# Substitutions in an antibody Fv against an XRE family regulator

The starting design was an antibody Fv modelled against an XRE family transcriptional regulator from Comamonadaceae. All structures and effects described here are computed predictions and may not reflect real binding.

Target: MDNLKTRILGMKTEERDQLASSAGTTRGLLNQIAFGGKQIELGLADCFVALLPGLTLDGIPLTERARRQAKVRASAKRRRPAVAEAEQGV

Starting design: VH: QVQLVESGPGLVQPSQSLSITCTVSGFSLTVYAVHWVRQSPGKGLEWLGVIYAFGGTDYNAAFISRLSITKDNSKSQVFFKMNSLQPNDTAVYYCDRKIFGSDDPSYWGQGTLVTVSA VL: DVLMTQSPLSLPVSLGDQASISCRSSQTLLDPYGINFLEWYLQKPGQSPKLLIYKGSNRDYGVPDRFSGSGSGTDFTLKISRVEAEDLGVYYCFQHVNDKYTFGGGTKLEIK

A model of the two together, with the target as the first chain:
Amino acid sequence: MDNLKTRILGMKTEERDQLASSAGTTRGLLNQIAFGGKQIELGLADCFVALLPGLTLDGIPLTERARRQAKVRASAKRRRPAVAEAEQGV
Amino acid sequence: QVQLVESGPGLVQPSQSLSITCTVSGFSLTVYAVHWVRQSPGKGLEWLGVIYAFGGTDYNAAFISRLSITKDNSKSQVFFKMNSLQPNDTAVYYCDRKIFGSDDPSYWGQGTLVTVSA
Amino acid sequence: DVLMTQSPLSLPVSLGDQASISCRSSQTLLDPYGINFLEWYLQKPGQSPKLLIYKGSNRDYGVPDRFSGSGSGTDFTLKISRVEAEDLGVYYCFQHVNDKYTFGGGTKLEIK
């Protein structure tokens, strides 16, 4: 399925190196995510979501703590209407 | 449903070029790499090359001087071109969506037989 | 290049026998994090190859317990504890270290 593991496995090594550099991590960590089942924290997960078009947090192997943080963050967004958020961003 | 279908010429004369089109469905070429493999009675399975999601390629060193793999993501097509065919290039050629090092399902095309006249 | 050497090339067996197939690489397939980039495939007549073992020893989903992979680094073994008729075909080892991809020469498992 289209998730972080699949995206990494679809990349050439040079592209994996570029992704790792852009996200502030290493190719070794990317290999652990793709082959080793490594779970990551929300900060690094947000970097991958920003760097890989169409990827969402649902496609990222999150630690238990990161899953809780993401759930709390999503609940807070639902309590603030999107229109109010857009106006407040000014 | 994931599917890959090779379309090739069948018969090729010595020294001519081989062009095979792999048409894919059920997945995006912008996410998955596509590999090319051939099988001959004398050599078994031979890995030939790959085109990655972002368009990079790798080739088997024995073929790099005469093999080119390209793609059109919007048409869901991968193009395999090999120059200077000889009789020992007679084989069944496959494209596949294979994720190596994972238990994810592999999907192979049906294969296309390419015969190079002696 | 990474060279892959399989032995034997042909392995005649009787049904119910144990079979053992060897694969050796010219370079280590073990990465610094302990992952072996080695797979085993079975190709039955008229079919596409099917994954049996990945990461050297992990059985693919639905692969019977009688198949086991072992070894690390440069030396790998596939064992079949009790050969059944459905196991006949050609077995290939395969490596994928650092965007290099190599099949072994194959081992034909066939009835004596």

Numbering is sequential along each chain, not an antibody scheme.

Heavy-chain CDR-H1 lay against the target's N-terminus, CDR-H2 followed target G10 to E15, and CDR-H3 reached target K5 and L9. Light-chain D99 hydrogen-bonded to target T13, while several other light-chain residues surrounded target F35.

## Round 1: heavy-chain A33G

With A33G, predicted binding got far worse. Alanine had only grazed target G10, and the variant could not be placed reliably. Glycine may have loosened CDR-H1 by removing a supporting methyl group.

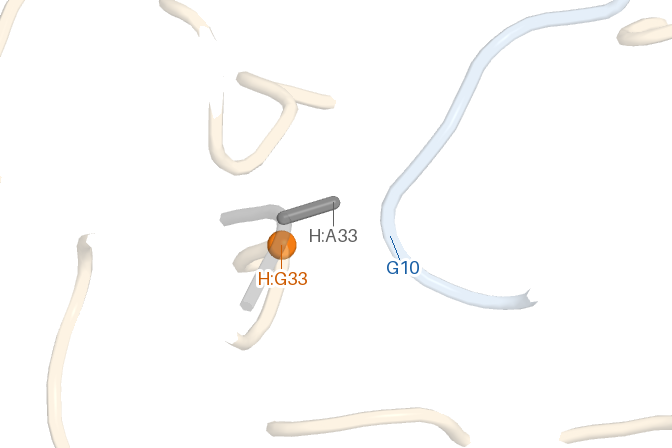
Heavy-chain A33G near target G10, with the old side chain gray, the new orange and the target blue. In every panel, a dashed line is a polar contact in that particular model; the description keeps to bonds found in a majority of the models.

## Round 2: heavy-chain F54I, light-chain D31G

This variant's predicted binding was far weaker than that of the parent sequence. F54 had rested against target M11 and E15, whereas D31 had no stable contact. No dependable pose emerged. Lost aromatic packing is plausible, but neither substitution was isolated.

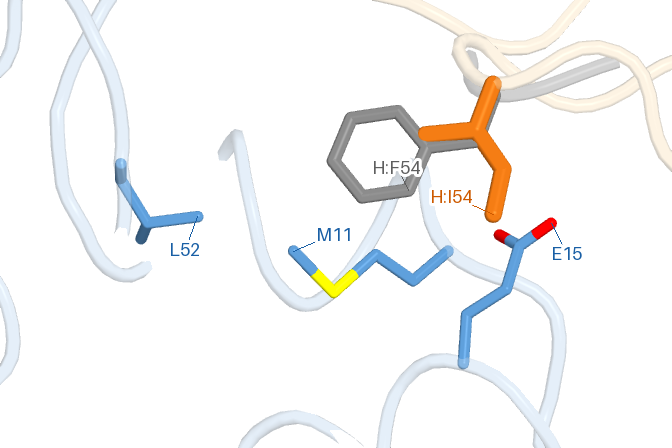
Heavy-chain F54I, overlaid on the earlier pose, with target M11, E15 and L52.

## Round 3: light-chain Y33F and K55L

Here the prediction was roughly flat binding. F33 kept tyrosine's contact with target G28 but lost Q32. L55 still touched target F35, without lysine's hydrogen bond to its backbone. Those contacts seemed dispensable here, and the parent sequence stayed.

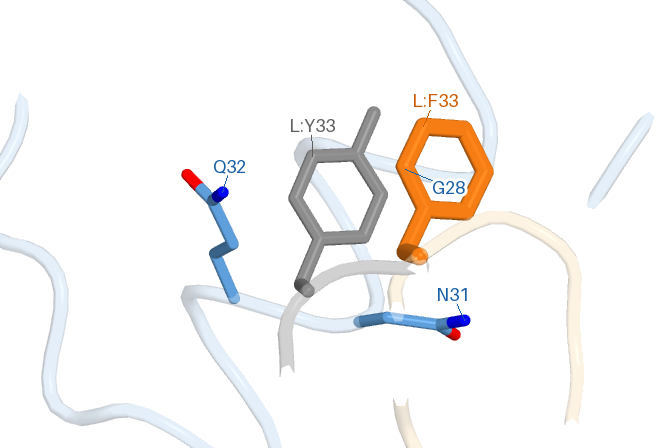
Light-chain Y33F with target G28, N31 and Q32.

## Round 4: heavy-chain F54Y, light-chain I35L

Modelling placed this pair far below the parent sequence. F54 had contacted target M11 and E15, and I35 target F35, but the variant's position was uncertain. Either the added hydroxyl or the shifted branch could have interfered.

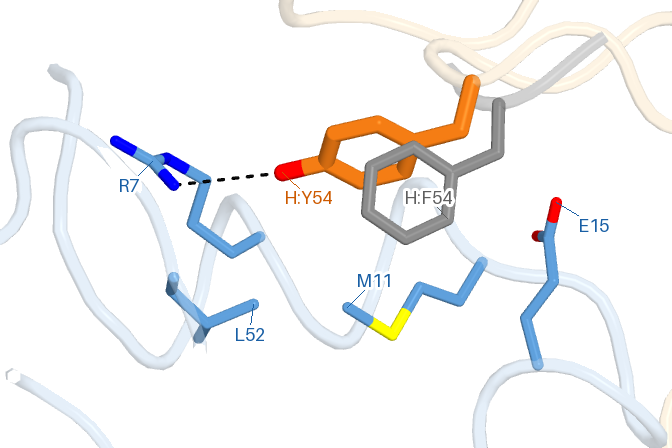
Heavy-chain F54Y with target M11, E15 and L52.

## Round 5: heavy-chain V31W and I99L

The expected effect on affinity was strongly detrimental. Like their predecessors, W31 lay against target D2 and R7, and L99 against target L9. The contacts did not explain the loss.

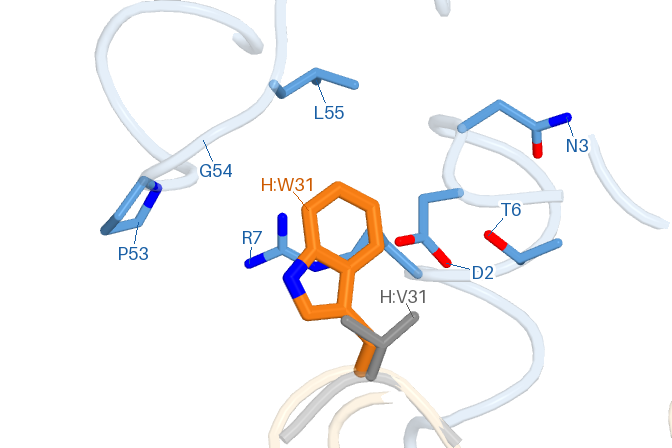
Heavy-chain V31W with target D2, T6 and R7.

## Round 6: heavy-chain G56Q and D58G

For this pair, modelled binding got much worse. G56 had skimmed target E15, and D58 had formed a salt bridge with target K12. No reliable pose remained, perhaps because glycine could not supply that bridge, although glutamine may have contributed.

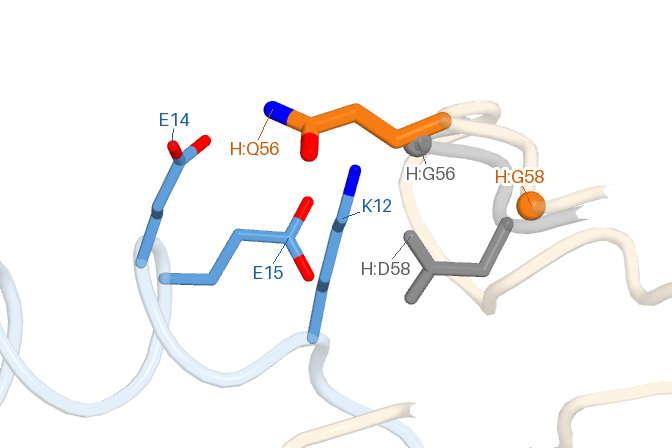
Heavy-chain G56Q and D58G with target K12, E14 and E15.

## Round 7: heavy-chain V31T and S102Q

This variant was predicted to bind far more weakly than the parent sequence. V31 had touched target D2 and R7, and S102 had hydrogen-bonded to target K5. With no trustworthy pose, neither threonine's polarity nor glutamine's length could be singled out.

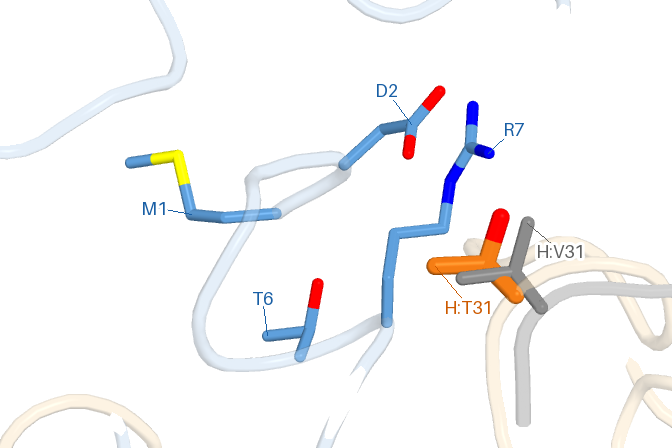
Heavy-chain V31T with target D2, T6 and R7.

## Round 8: heavy-chain T57A, light-chain I35L

Here predicted binding was down. T57's backbone hydrogen bond to target K12 disappeared with alanine, suggesting a loop adjustment, while L35 kept isoleucine's contact with target F35. A new salt bridge from heavy-chain D104 to target K5 did not compensate.

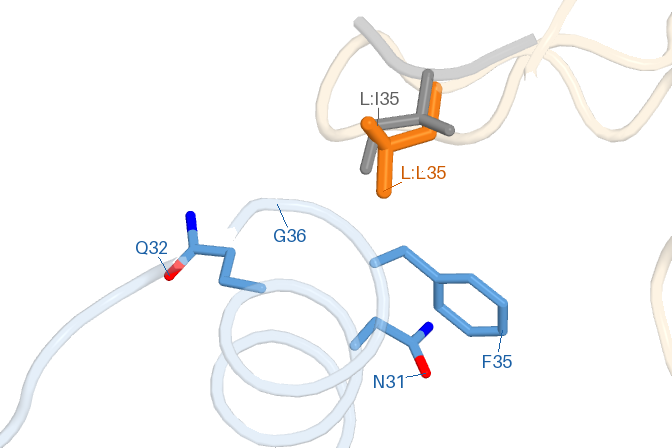
Light-chain I35L with target Q32, F35 and G36.

## Round 9: heavy-chain Y32K and A53N

The prediction put this pair far below the parent sequence. K32 kept the hydrogen bond to target M1's backbone but lost tyrosine's packing against target T6. N53 retained the backbone bond to target G10, adding packing there and a bond to target R7's backbone. The pose shifted, so these additions may have accompanied a poorer overall fit.

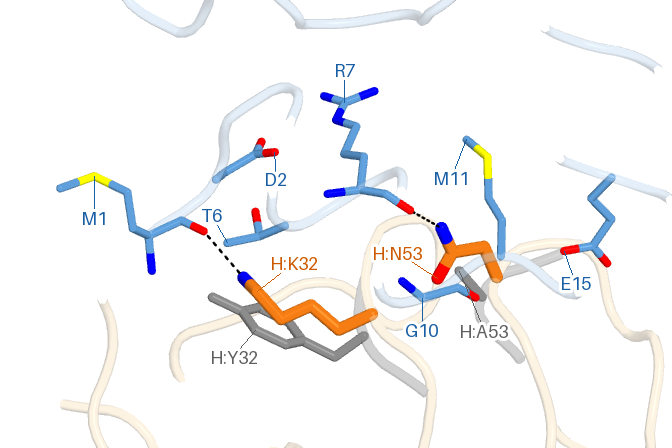
Heavy-chain A53N and Y32K with target M1, T6, R7 and G10.

## Round 10: heavy-chain V31Y and G101K

The computed effect on affinity was severely detrimental. V31 had met target D2 and R7, and G101 had brushed target F35. The variant had no convincing placement, possibly because of added bulk at either site.

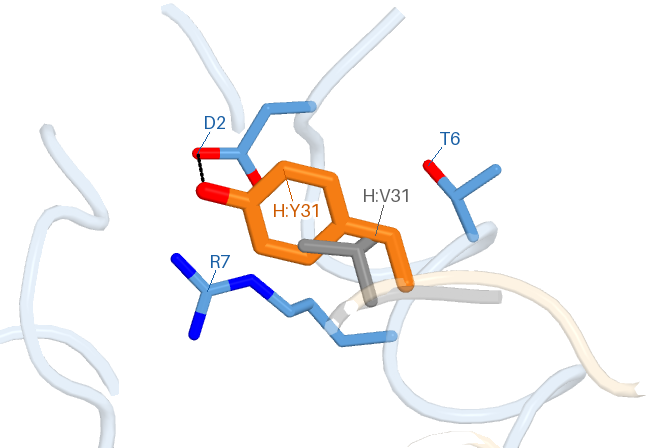
Heavy-chain V31Y with target D2, T6 and R7.

## Round 11: heavy-chain I99V, light-chain I35V

With these substitutions, predicted binding stayed about where it was. V99 still met target L9, and V35 target F35, so smaller beta-branched side chains apparently sufficed. The starting design remained the parent sequence.

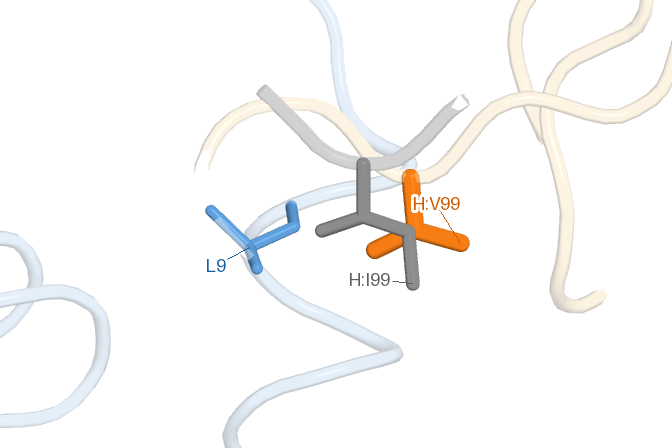
Heavy-chain I99V with target L9.

## Round 12: heavy-chain S102G, light-chain D99E

This variant's predicted binding was stronger, and it became the parent sequence. G102 gave up serine's hydrogen bond to target K5, but the heavy-chain G101 backbone gained one. E99 preserved aspartate's bonds to target T13 and also reached target K12. The heavy-chain F54 and G55 backbones gained bonds to target E15. Glutamate's reach, glycine's flexibility or both may have helped.

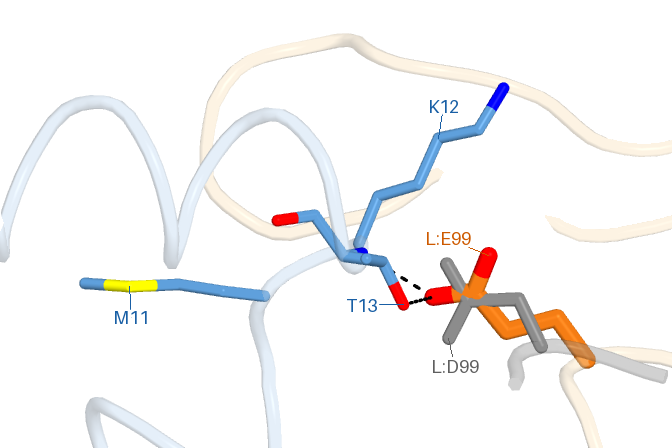
Light-chain D99E with target M11, K12 and T13.

## Round 13: light-chain Y33F

Here modelled binding was sharply down, with no reliable pose. In this parent sequence, Y33 hydrogen-bonded to target G28's backbone and lay against target N31, Q32 and F35. Phenylalanine lacks the hydroxyl for that bond. The starting design had no such bond, which may explain the tolerance in round 3.

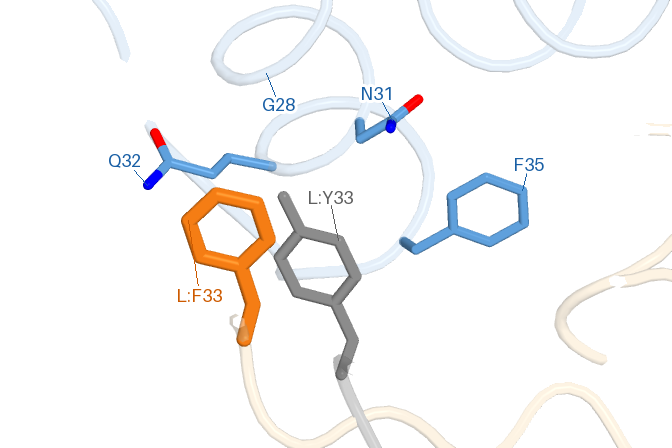
Light-chain Y33F with target G28, N31, Q32 and F35.

## Round 14: heavy-chain T57F, light-chain E99Q

Modelling placed this pair far below the parent sequence. F57 kept the backbone bond to target K12, and Q99 kept the bonds to target T13 while adding one to target M11's backbone. However, heavy-chain F54 and G55 lost their bonds to target E15. A disturbed CDR-H2 or the missing negative charge could have been responsible.

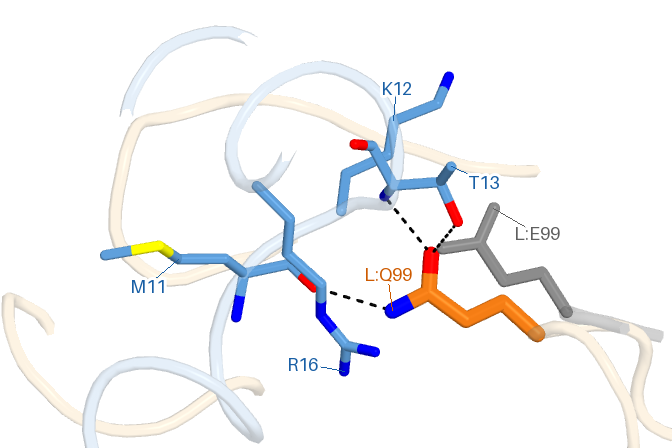
Light-chain E99Q with target M11, K12 and T13.

## Round 15: heavy-chain G56M

The expected effect on affinity was beneficial, and G56M was carried forward. Methionine retained glycine's backbone bond to target E15 and added packing against target K12, E14 and E15. Charged side chains have hydrocarbon stems, which probably suited its flexible, nonpolar chain. Light-chain E99 gained a salt bridge to target K12, while heavy-chain T57 lost its bond there.

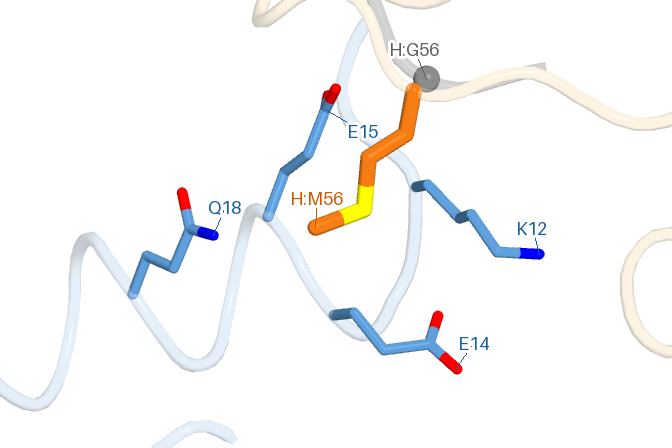
Heavy-chain G56M with target K12, E14 and E15.

## Round 16: heavy-chain M56K

With M56K, predicted binding got worse, so methionine stayed. Lysine kept the contacts with target K12 and E15 and exchanged packing against target E14 for a salt bridge. Heavy-chain G101 lost its bond to target K5. Although light-chain E99 no longer sat close to target E14's like charge, the improved charge pairing apparently did not repay the losses.

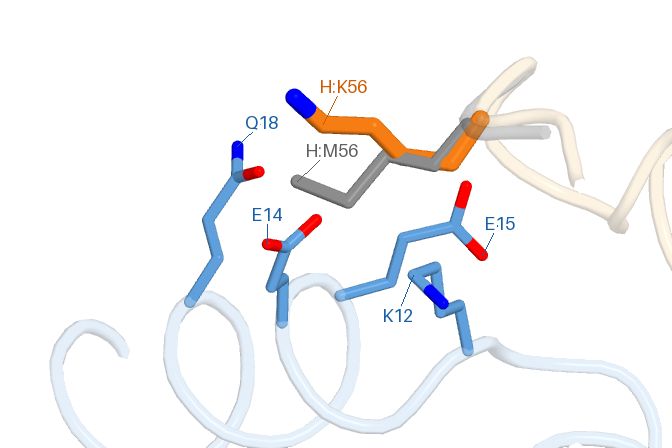
Heavy-chain M56K with target K12, E14 and E15.

## Round 17: heavy-chain A53E and F54I

This variant's computed binding was far weaker than that of the parent sequence, and its pose was unresolved. A53 had bonded backbone to backbone with target G10, while F54 had contacted target M11, E15 and L52. Repulsion from target E15 or loss of the ring might account for the drop.

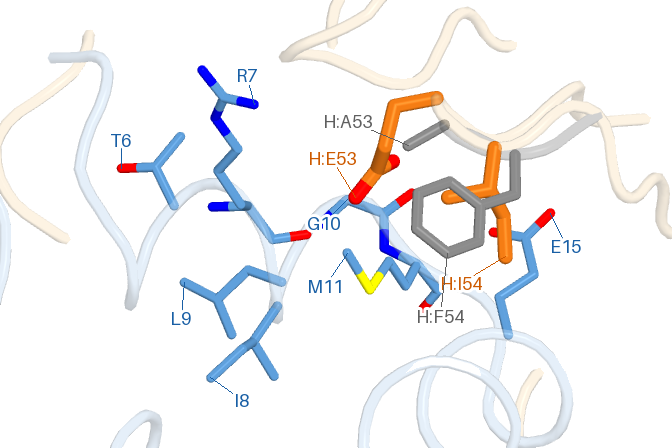
Heavy-chain A53E and F54I, overlaid on the earlier pose, with target G10, M11 and E15.

## Round 18: heavy-chain A53V, light-chain Y33K

Here predicted binding was up, and both substitutions were kept. V53 preserved the backbone bond to target G10, adding packing against target G10 and M11 and a backbone bond to target E15. Y33 had by now touched only target F35 and G36, without its G28 bond, and K33 made no lasting contact. Valine's closer fit is a plausible cause, though it was never tested alone.

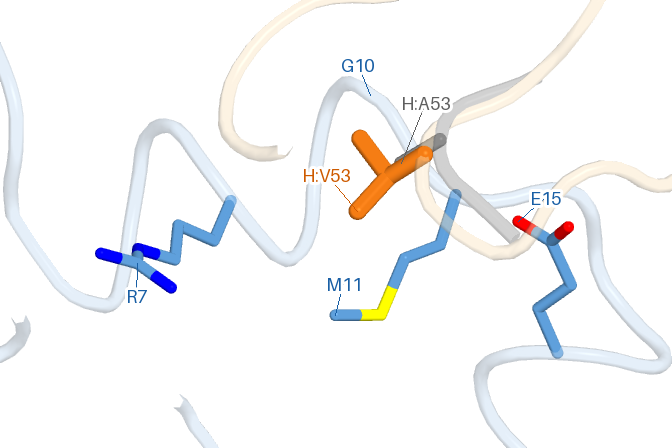
Heavy-chain A53V with target G10, M11 and E15.

## The resulting design

The best design came from round 18 and combined heavy-chain A53V, G56M and S102G with light-chain Y33K and D99E. It was predicted to bind far better than the start, with a confidently modelled interface.

Final design: VH: QVQLVESGPGLVQPSQSLSITCTVSGFSLTVYAVHWVRQSPGKGLEWLGVIYVFGMTDYNAAFISRLSITKDNSKSQVFFKMNSLQPNDTAVYYCDRKIFGGDDPSYWGQGTLVTVSA VL: DVLMTQSPLSLPVSLGDQASISCRSSQTLLDPKGINFLEWYLQKPGQSPKLLIYKGSNRDYGVPDRFSGSGSGTDFTLKISRVEAEDLGVYYCFQHVNEKYTFGGGTKLEIK

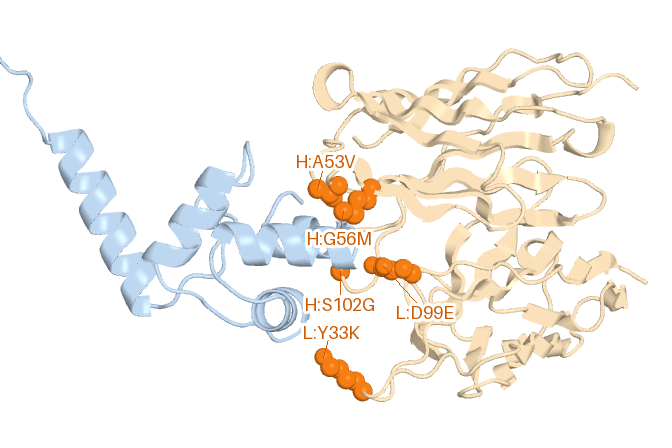
The final complex, with the target pale blue, the binder pale orange and the changed side chains as orange spheres.

## What this target wants

The predictions favored a close fit along target G10 to E15. On the heavy chain, that meant compact, nonpolar V53, aromatic Y52 and F54, and flexible, uncharged M56, supported by backbone hydrogen bonds. Acidic heavy-chain D58 and light-chain E99 paired with target K12, and E99 also held target T13. Nearer the target's N-terminus, the favored residues were heavy-chain V31, Y32 and A33, with a beta-branched hydrophobe at heavy-chain 99.

The predictions argued against glycine at heavy-chain 33, lysine in place of heavy-chain M56, and removing the light-chain Y33 hydroxyl while it bonded to the target. Replacing heavy-chain V31 or F54, or neutralizing either acidic partner of target K12, also fared poorly, though always alongside a second substitution.